The surface this binder covers on RelG, a bacterial toxin, is a patch of strands flanked by a loop and a helix. It mixes hydrophobic side chains with several positive charges. The binder is a nanobody, numbered sequentially along its chain rather than by an antibody scheme.

Target: MAQTPYHVKIAPAAQRHIRALPAKNQKTIIKLIEALAINPRPPGVTKIEGMTGLYSEDVNHHRLIYKVEEQEVLLLMVK

Starting binder: QVQLQESGGGLVQPGGSLRLSCAASGTTDPPLFMGWYRQAPGKERELVASILVDGSTRYAESVEGRFTISRDNVKNTLYLQMNSLKPEDTAMYYCRDIIDDSWGQGTQVTVSS

This is the structural model for those sequences.
């Protein structure tokens, strides 16, 4: 099983979303980002129709929306 | 909640062109993922074109090469340029904020032979 780390980029809007969270939640988001770098398509992830590679992940009371291309994950939204 | 208002529909001859607009209001950030959908009488609503905030687009096979989706984040406006129109493009066209699942009221496009 190939587990090649993905390069994670964080879009400006997502950076603002993260900075607006309490410090405890920011630490949680960092752990989620690290997990996405290892496996951007975890079990139970929602594929968003209408665009190739667009996913929604709901975990630990946060919603992450991101795009996966080749070996890159672009984090677009954190709620 | 985002509010969406379509405009630009009308009656056009086959081979003609129309440009649809969708004004978005009630939001602080530009919508992340927007699309144009259409529904002809007796048919299900279908995605025509979509655009993600990073500029990526996708088109239904039936309109690719003829329609162009674009957005103006300063005006918070979504556009659909429709060229080489055919009678089968006749439908009510809707703007949608796909993430919020918000819809406009629709604008009618009629292509008559």
């Amino acid at each position: 099983m190939a587990q090649t780390p993905y390069h994670v980029k964080i879009a400006p809007a997502a950076q603002r979303h993260i900075r607006a969270l309490p410090a405890k939640n920011q630490k949680t988001i960092i752990k989620l980002i690290e997990a996405l770098a290892i496996n951007p398509r975890p079990p139970g992830v929602t594929k968003i129709e209408g665009m190739t590679g667009l996913y929604s992940e709901d975990v630990n009371h946060h919603r992450l929306i991101y795009k996966v291309e080749e070996q890159e994950v672009l984090l677009l939204m954190v709620k | 909640q985002v509010q969406l208002q379509e405009s630009g529909g009308g009656l056009v001859q086959p081979g003609g062109s129309l440009r649809l607009s969708c004004a978005a209001s009630g939001t602080t950030d530009p919508p992340l993922f927007m699309g144009w959908y259409r529904q002809a009488p007796g048919k299900e609503r279908e995605l025509v074109a979509s655009i993600l905030v990073d500029g990526s687009t996708r088109y239904a096979e039936s309109v690719e090469g003829r329609f162009t989706i674009s957005r103006d984040n300063v005006k918070n406006t979504l556009y659909l340029q429709m060229n080489s129109l055919k009678p089968e493009d006749t439908a009510m066209y809707y703007c949608r904020d796909i993430i919020d699942d918000s819809w406009g009221q629709g604008t009618q496009v009629t292509v008559s032979s």

Nothing here is measured: every structure and binding effect is a computational prediction. Substitutions are always in the binder, and the residues they touch belong to the target. Each mutant is built on the running best and compared with it, beginning with the starting binder.

Binder Asp29, in CDR1, forms a salt bridge with target Arg16. Leu52, in CDR2, nestles among target Met51, Leu54, Lys67 and Leu76. Is Asp29 to Tyr, with Leu52 to Arg, an upgrade?

Prediction: No, a large downgrade. No reliable binding pose emerges, so the reasons are guesses. Tyrosine gives up the charge pairing, and arginine would put a positive charge in a greasy hollow beside Lys67.

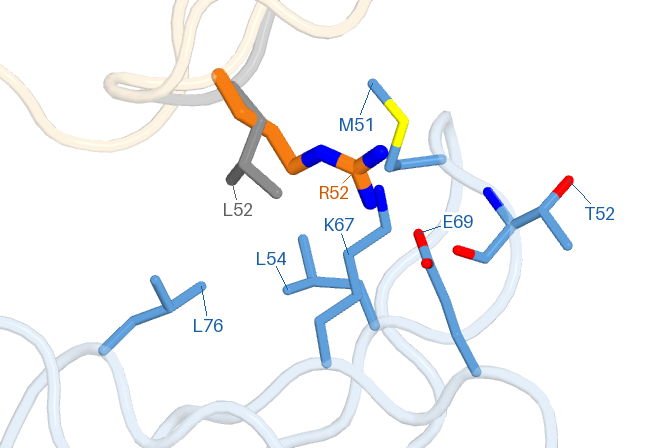
Leu52 to Arg, overlaid on the earlier pose near target Met51, Leu54, Lys67 and Leu76, with the old side chain gray, the new one orange and target residues blue. Each close-up shows one of several predicted models, with close polar atoms joined by dashes; the discussion ignores those that don't recur across predictions.

In CDR1, Leu32 rests against target Ile65 and Leu76, while Phe33 covers target Ile48, Gly50, Met51 and Leu54. Is there any binding benefit from Leu32 to Trp and Phe33 to Trp?

Prediction: None. The pair is a severe liability, and the binder's placement becomes uncertain. Two bulky indole rings may be more than this surface can hold.

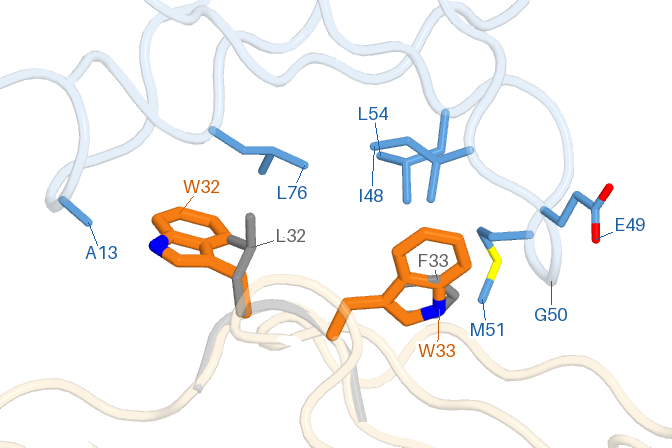
Leu32 to Trp and Phe33 to Trp, overlaid on the earlier pose near target Ile48, Met51, Leu54 and Leu76.

Asp29 pairs with target Arg16, and Thr57, in CDR2, only grazes target Met51. Do Asp29 to Ser and Thr57 to Ala leave affinity intact?

Prediction: No, affinity drops sharply, with no dependable pose. Serine cannot form a salt bridge, though losing threonine, which suits strands, may also matter.

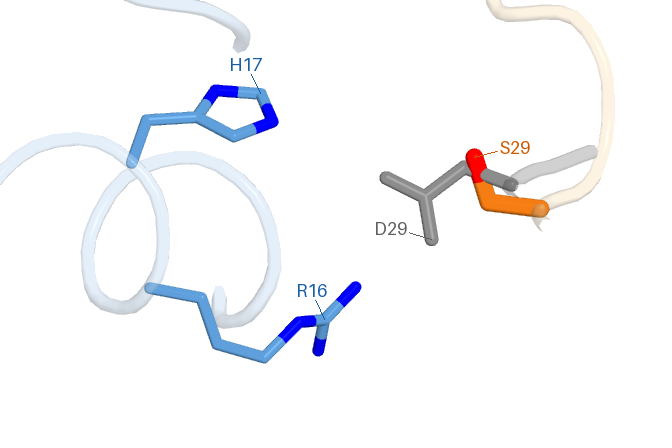
Asp29 to Ser, with target Arg16 and His17.

Leu32 and Leu52 both lean on target Leu76. Is Leu32 to Glu, with Leu52 to Phe, an upgrade?

Prediction: No, a steep downgrade, and the complex is unresolved. A carboxylate is costly to bury against hydrocarbon, and a rigid ring may not fit where leucine does.

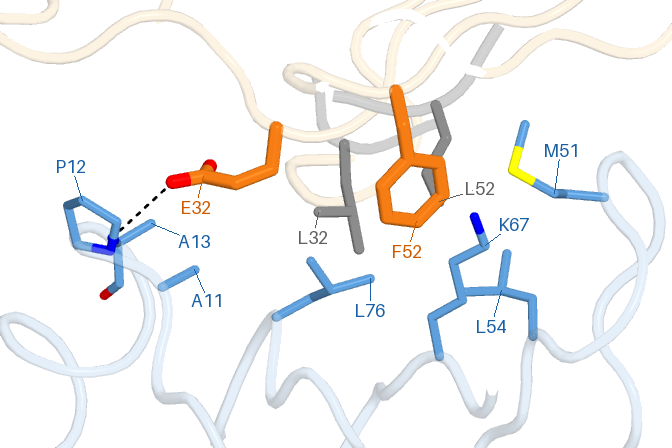
Leu32 to Glu and Leu52 to Phe, with target Ala13, Met51, Leu54 and Leu76.

Leu52 fills the hollow by target Met51 and Leu54, and Ile99, in CDR3, meets target Ile65. Does any benefit come from Leu52 to Ala and Ile99 to Leu?

Prediction: None. This mutant fares far worse and finds no convincing position. Alanine probably leaves a cavity, and the effect of reshaping residue 99 cannot be separated from that.

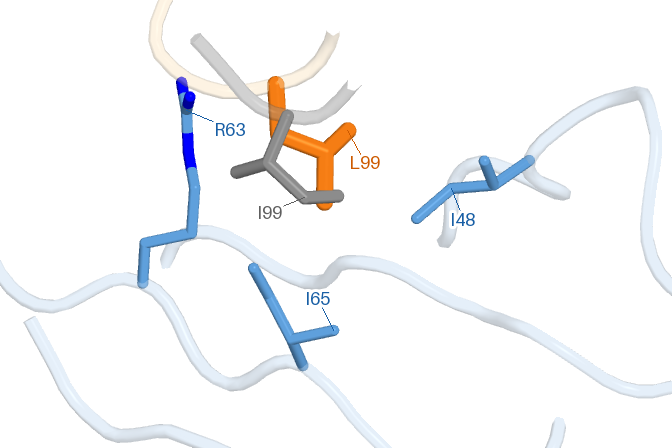
Ile99 to Leu, with target Ile48, Arg63 and Ile65.

Phe33 lies against the target loop carrying Gly50 and Met51, and Thr57 brushes Met51. Does affinity survive Phe33 to Tyr and Thr57 to Ala?

Prediction: No, it falls steeply, and the docking is unreliable. Tyrosine's hydroxyl may be buried without a partner, or the change at 57 may be responsible.

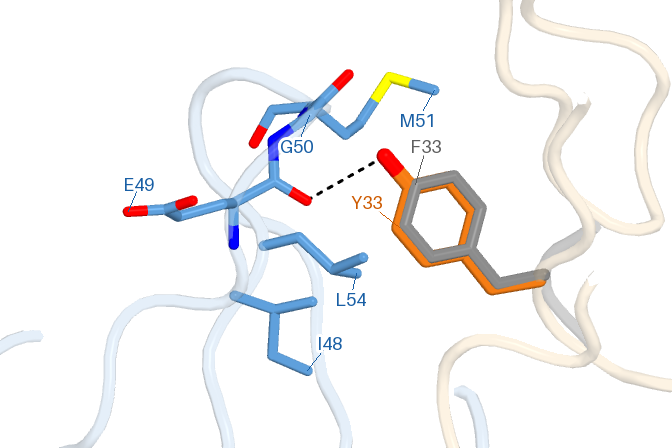
Phe33 to Tyr, with target Ile48, Gly50, Met51 and Leu54.

Asp29 holds target Arg16, and Leu32 touches target Ile65 and Leu76. Is Asp29 to Tyr, with Leu32 to Asn, an upgrade?

Prediction: No, a major downgrade, without a trustworthy pose. CDR1 plausibly loses two kinds of grip, a charge pair and a hydrophobic contact.

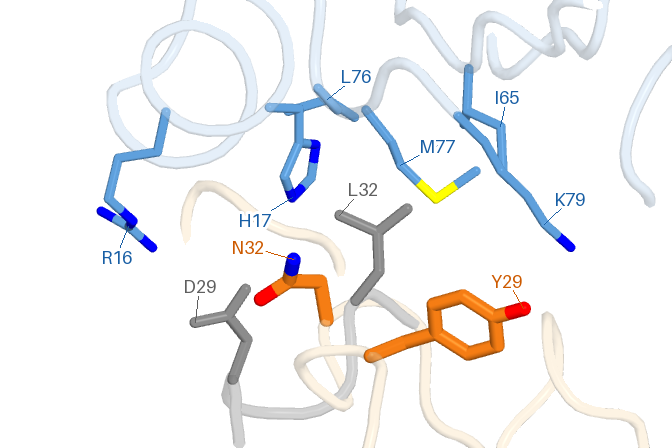
Asp29 to Tyr and Leu32 to Asn, overlaid on the earlier pose near target Arg16, Ile65 and Leu76.

Phe33 spans target Ile48 and Leu54. Asp54, in CDR2, forms a salt bridge with target Lys67 and touches Leu74. Is there any benefit from Phe33 to Val and Asp54 to Ser?

Prediction: None. They are a heavy liability, and no clear binding mode appears. Valine may be too short to reach, and serine offers Lys67 no countercharge.

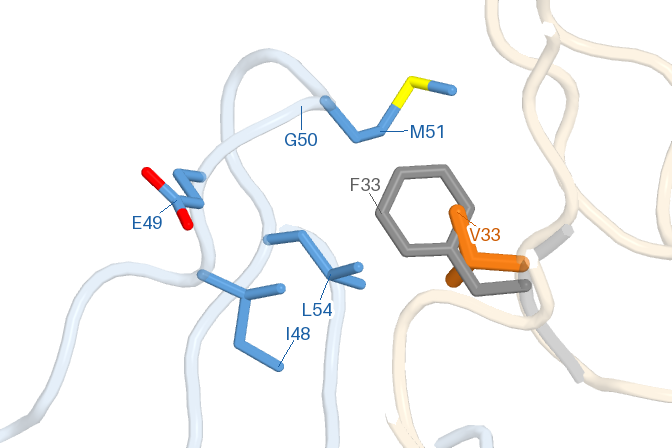
Phe33 to Val, with target Ile48, Met51 and Leu54.

Phe33 has nonpolar target neighbours, while Ser56, in CDR2, touches target Met51 and hydrogen-bonds to Lys67. Do Phe33 to Arg and Ser56 to Asn leave affinity intact?

Prediction: No, affinity plunges, and the pose is in doubt. Burying arginine's charge is a likely cost, and asparagine may crowd its site.

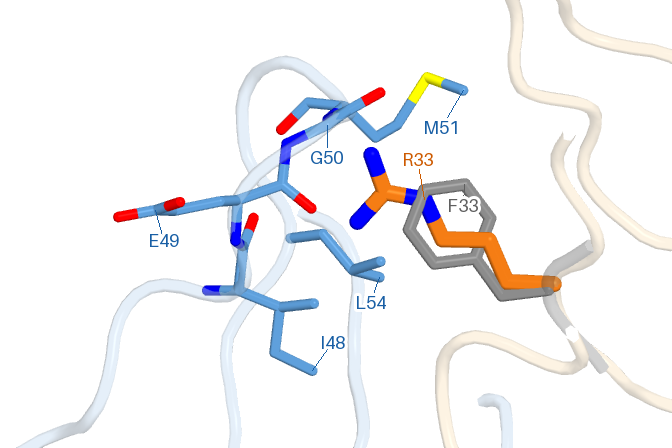
Phe33 to Arg, overlaid on the earlier pose near target Ile48, Glu49, Met51 and Leu54.

Phe33 contacts target Ile48, Gly50, Met51 and Leu54, and Ser56 bonds to target Lys67. Is Phe33 to Leu, with Ser56 to Ala, an upgrade?

Prediction: Yes, an upgrade, and this becomes the running best. Leu33 keeps Met51 and Leu54, while binder Ile99 now reaches target Ile48. Ala56 loses the hydrogen bond and only skims Met51 and Lys67. Leucine may let the surfaces settle together better, but neither substitution can claim the gain alone.

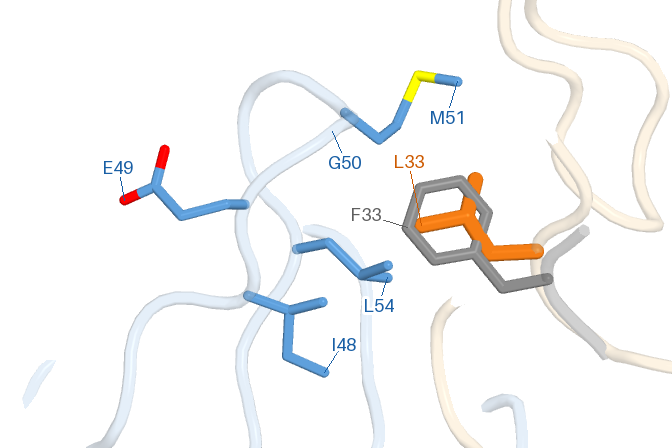
Phe33 to Leu, with target Ile48, Gly50, Met51 and Leu54.

Ala56 now lightly touches target Met51 and Lys67, and Thr57 grazes Met51. Is there any benefit from Ala56 to Ser and Thr57 to Ala?

Prediction: None. The pair is a liability. Ser56 regains the hydrogen bond to Lys67, and Ala57 still grazes Met51, so the contacts do not explain the decline.

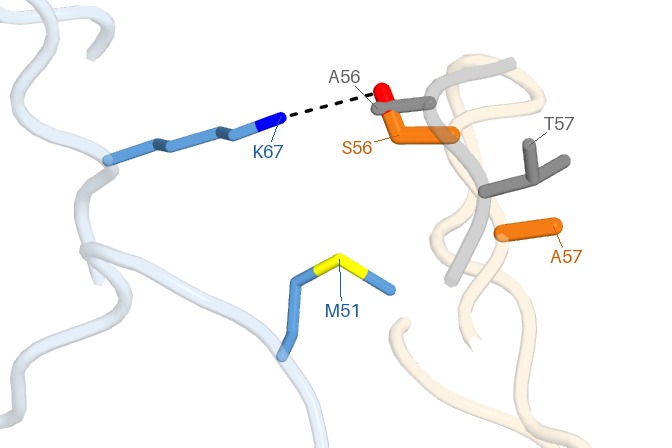
Ala56 to Ser and Thr57 to Ala, with target Met51 and Lys67.

In the running best, Leu32 sits against target Ile65, Leu76 and Met77, and Val53, in CDR2, just reaches Leu76. Do Leu32 to Ile and Val53 to Pro leave affinity intact?

Prediction: No, affinity drops. Ile32 keeps only Met77, and Pro53 makes no lasting contact. Framework Leu47 gains contact with target Gly50, but binder Asp54 loses its salt bridge to Lys67. Proline's constrained backbone may distort CDR2.

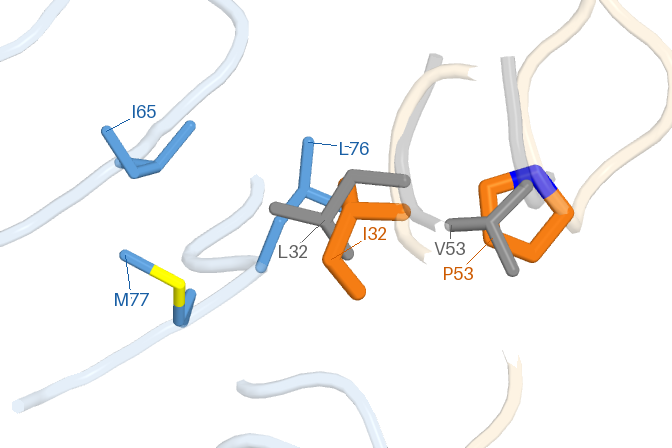
Leu32 to Ile and Val53 to Pro, with target Ile65, Leu76 and Met77.

Leu32 has those same target partners, and Arg58, in CDR2, lies along target Met51. Is Leu32 to Ile, with Arg58 to Lys, an upgrade?

Prediction: Yes, an upgrade, and both substitutions join the running best. Ile32 rests on Leu76 alone, and Lys58 keeps Met51, probably through its hydrocarbon stem. The contacts offer no clear reason for the gain. Since isoleucine is tolerated here, proline looks the likelier culprit in the previous mutant.

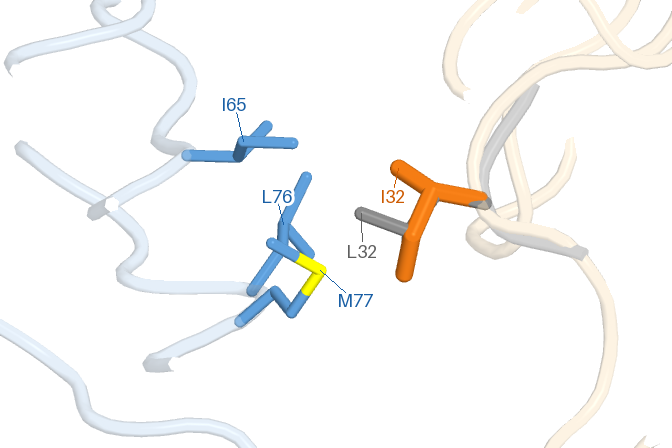
Leu32 to Ile, with target Ile65, Leu76 and Met77.

Binder Ser50, in CDR2, hydrogen-bonds to the backbone of target Gly50, and Ala56 skims target Met51 and Lys67. Is there any benefit from Ser50 to Arg and Ala56 to Lys?

Prediction: None. They are a serious liability, leaving no credible pose. Arginine probably lacks room against the loop, and lysine may repel Lys67.

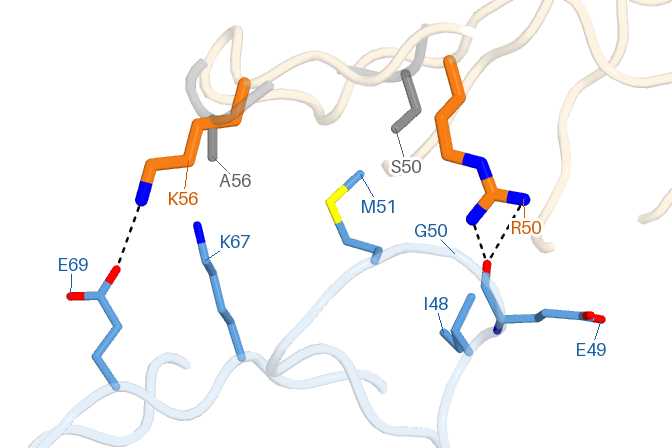
Ser50 to Arg and Ala56 to Lys, with target Gly50, Met51 and Lys67.

Ile32 touches target Leu76, and Lys58 touches target Met51. Do Ile32 to Leu and Lys58 to Ser preserve affinity?

Prediction: No, affinity drops. Leu32 recovers Ile65 and Met77, and binder Ser50 presses against target Gly50. However, Ser58 only brushes Gly50 and Met51, and the Asp54 salt bridge to target Lys67 disappears. Serine may be too short to cover Met51, though its effect is not isolated.

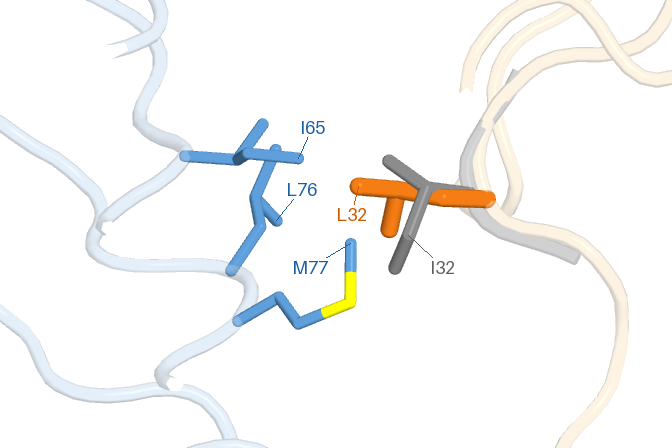
Ile32 to Leu, with target Ile65, Leu76 and Met77.

Thr57 grazes target Met51, and Ile98, in CDR3, grazes target Glu49. Is Thr57 to Ile, with Ile98 to His, an upgrade?

Prediction: No, more of a sidegrade, so the running best stands. His98 hydrogen-bonds to the Glu49 backbone, and Ile57 remains peripheral. Binder Ala56 gains contact with Met51 as Lys58 loses it, so gains and losses may cancel.

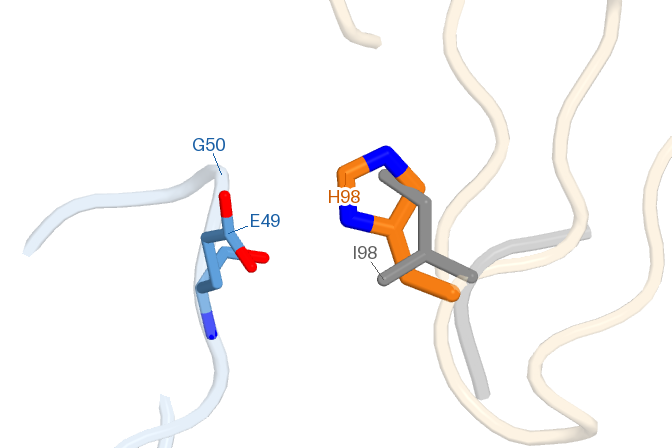
Ile98 to His, with target Glu49 and Gly50.

Leu52 still sits among target Met51, Leu54, Lys67 and Leu76, with Thr57 at the edge of Met51. Does any benefit come from Leu52 to Ala and Thr57 to Ala?

Prediction: None. The loss is large, and the binder has no settled position. An emptied hollow is again a plausible cause, although every mutant carrying Ala57 also fares worse.

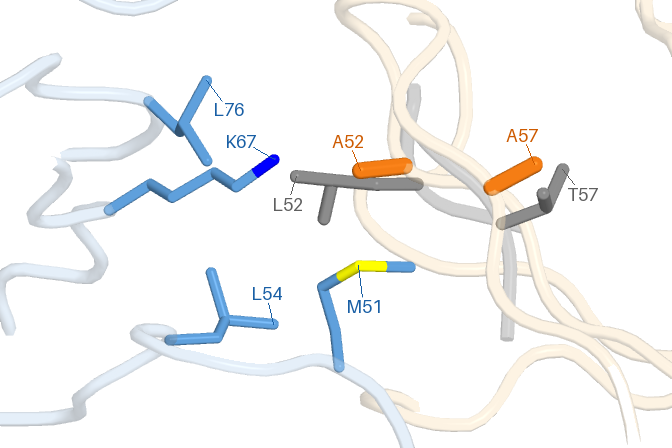
Leu52 to Ala and Thr57 to Ala, with target Met51, Leu54, Lys67 and Leu76.

The best design overall carries Leu32 to Ile, Phe33 to Leu, Ser56 to Ala and Arg58 to Lys. It is predicted to bind far better than the starting binder, with moderate confidence in the modelled interface.

Final binder: QVQLQESGGGLVQPGGSLRLSCAASGTTDPPILMGWYRQAPGKERELVASILVDGATKYAESVEGRFTISRDNVKNTLYLQMNSLKPEDTAMYYCRDIIDDSWGQGTQVTVSS

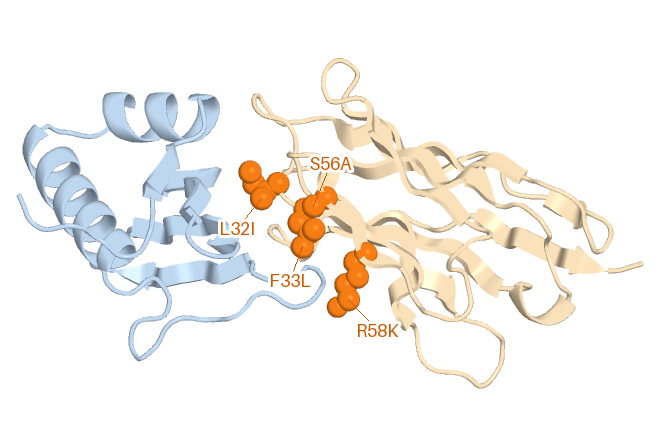
The final complex, with the target pale blue, the binder pale orange and the side chains that differ from the start as orange spheres.

What does RelG want from a binder? Because substitutions come in pairs, single-position preferences remain inferences. The predictions favor an aliphatic core: binder Leu52 and Leu33 against target Met51 and Leu54, Ile32 against target Leu76, and Ile99 against target Ile48 and Ile65. Around it they favor two acids, binder Asp29 pairing with target Arg16 and hydrogen-bonding to His17, and binder Asp54 pairing with target Lys67. They also favor a small serine at binder position 50 to bond to the target loop's backbone, alanine at 56, and a long side chain such as lysine at 58 to cover target Met51.

The predictions disfavor charged, polar or oversized groups in the core, shrinking Leu52, removing either acid, and adding positive charge near target Lys67. Proline at binder position 53 and alanine at 57 are also suspect. An extra hydrogen bond or contact does not by itself improve predicted binding.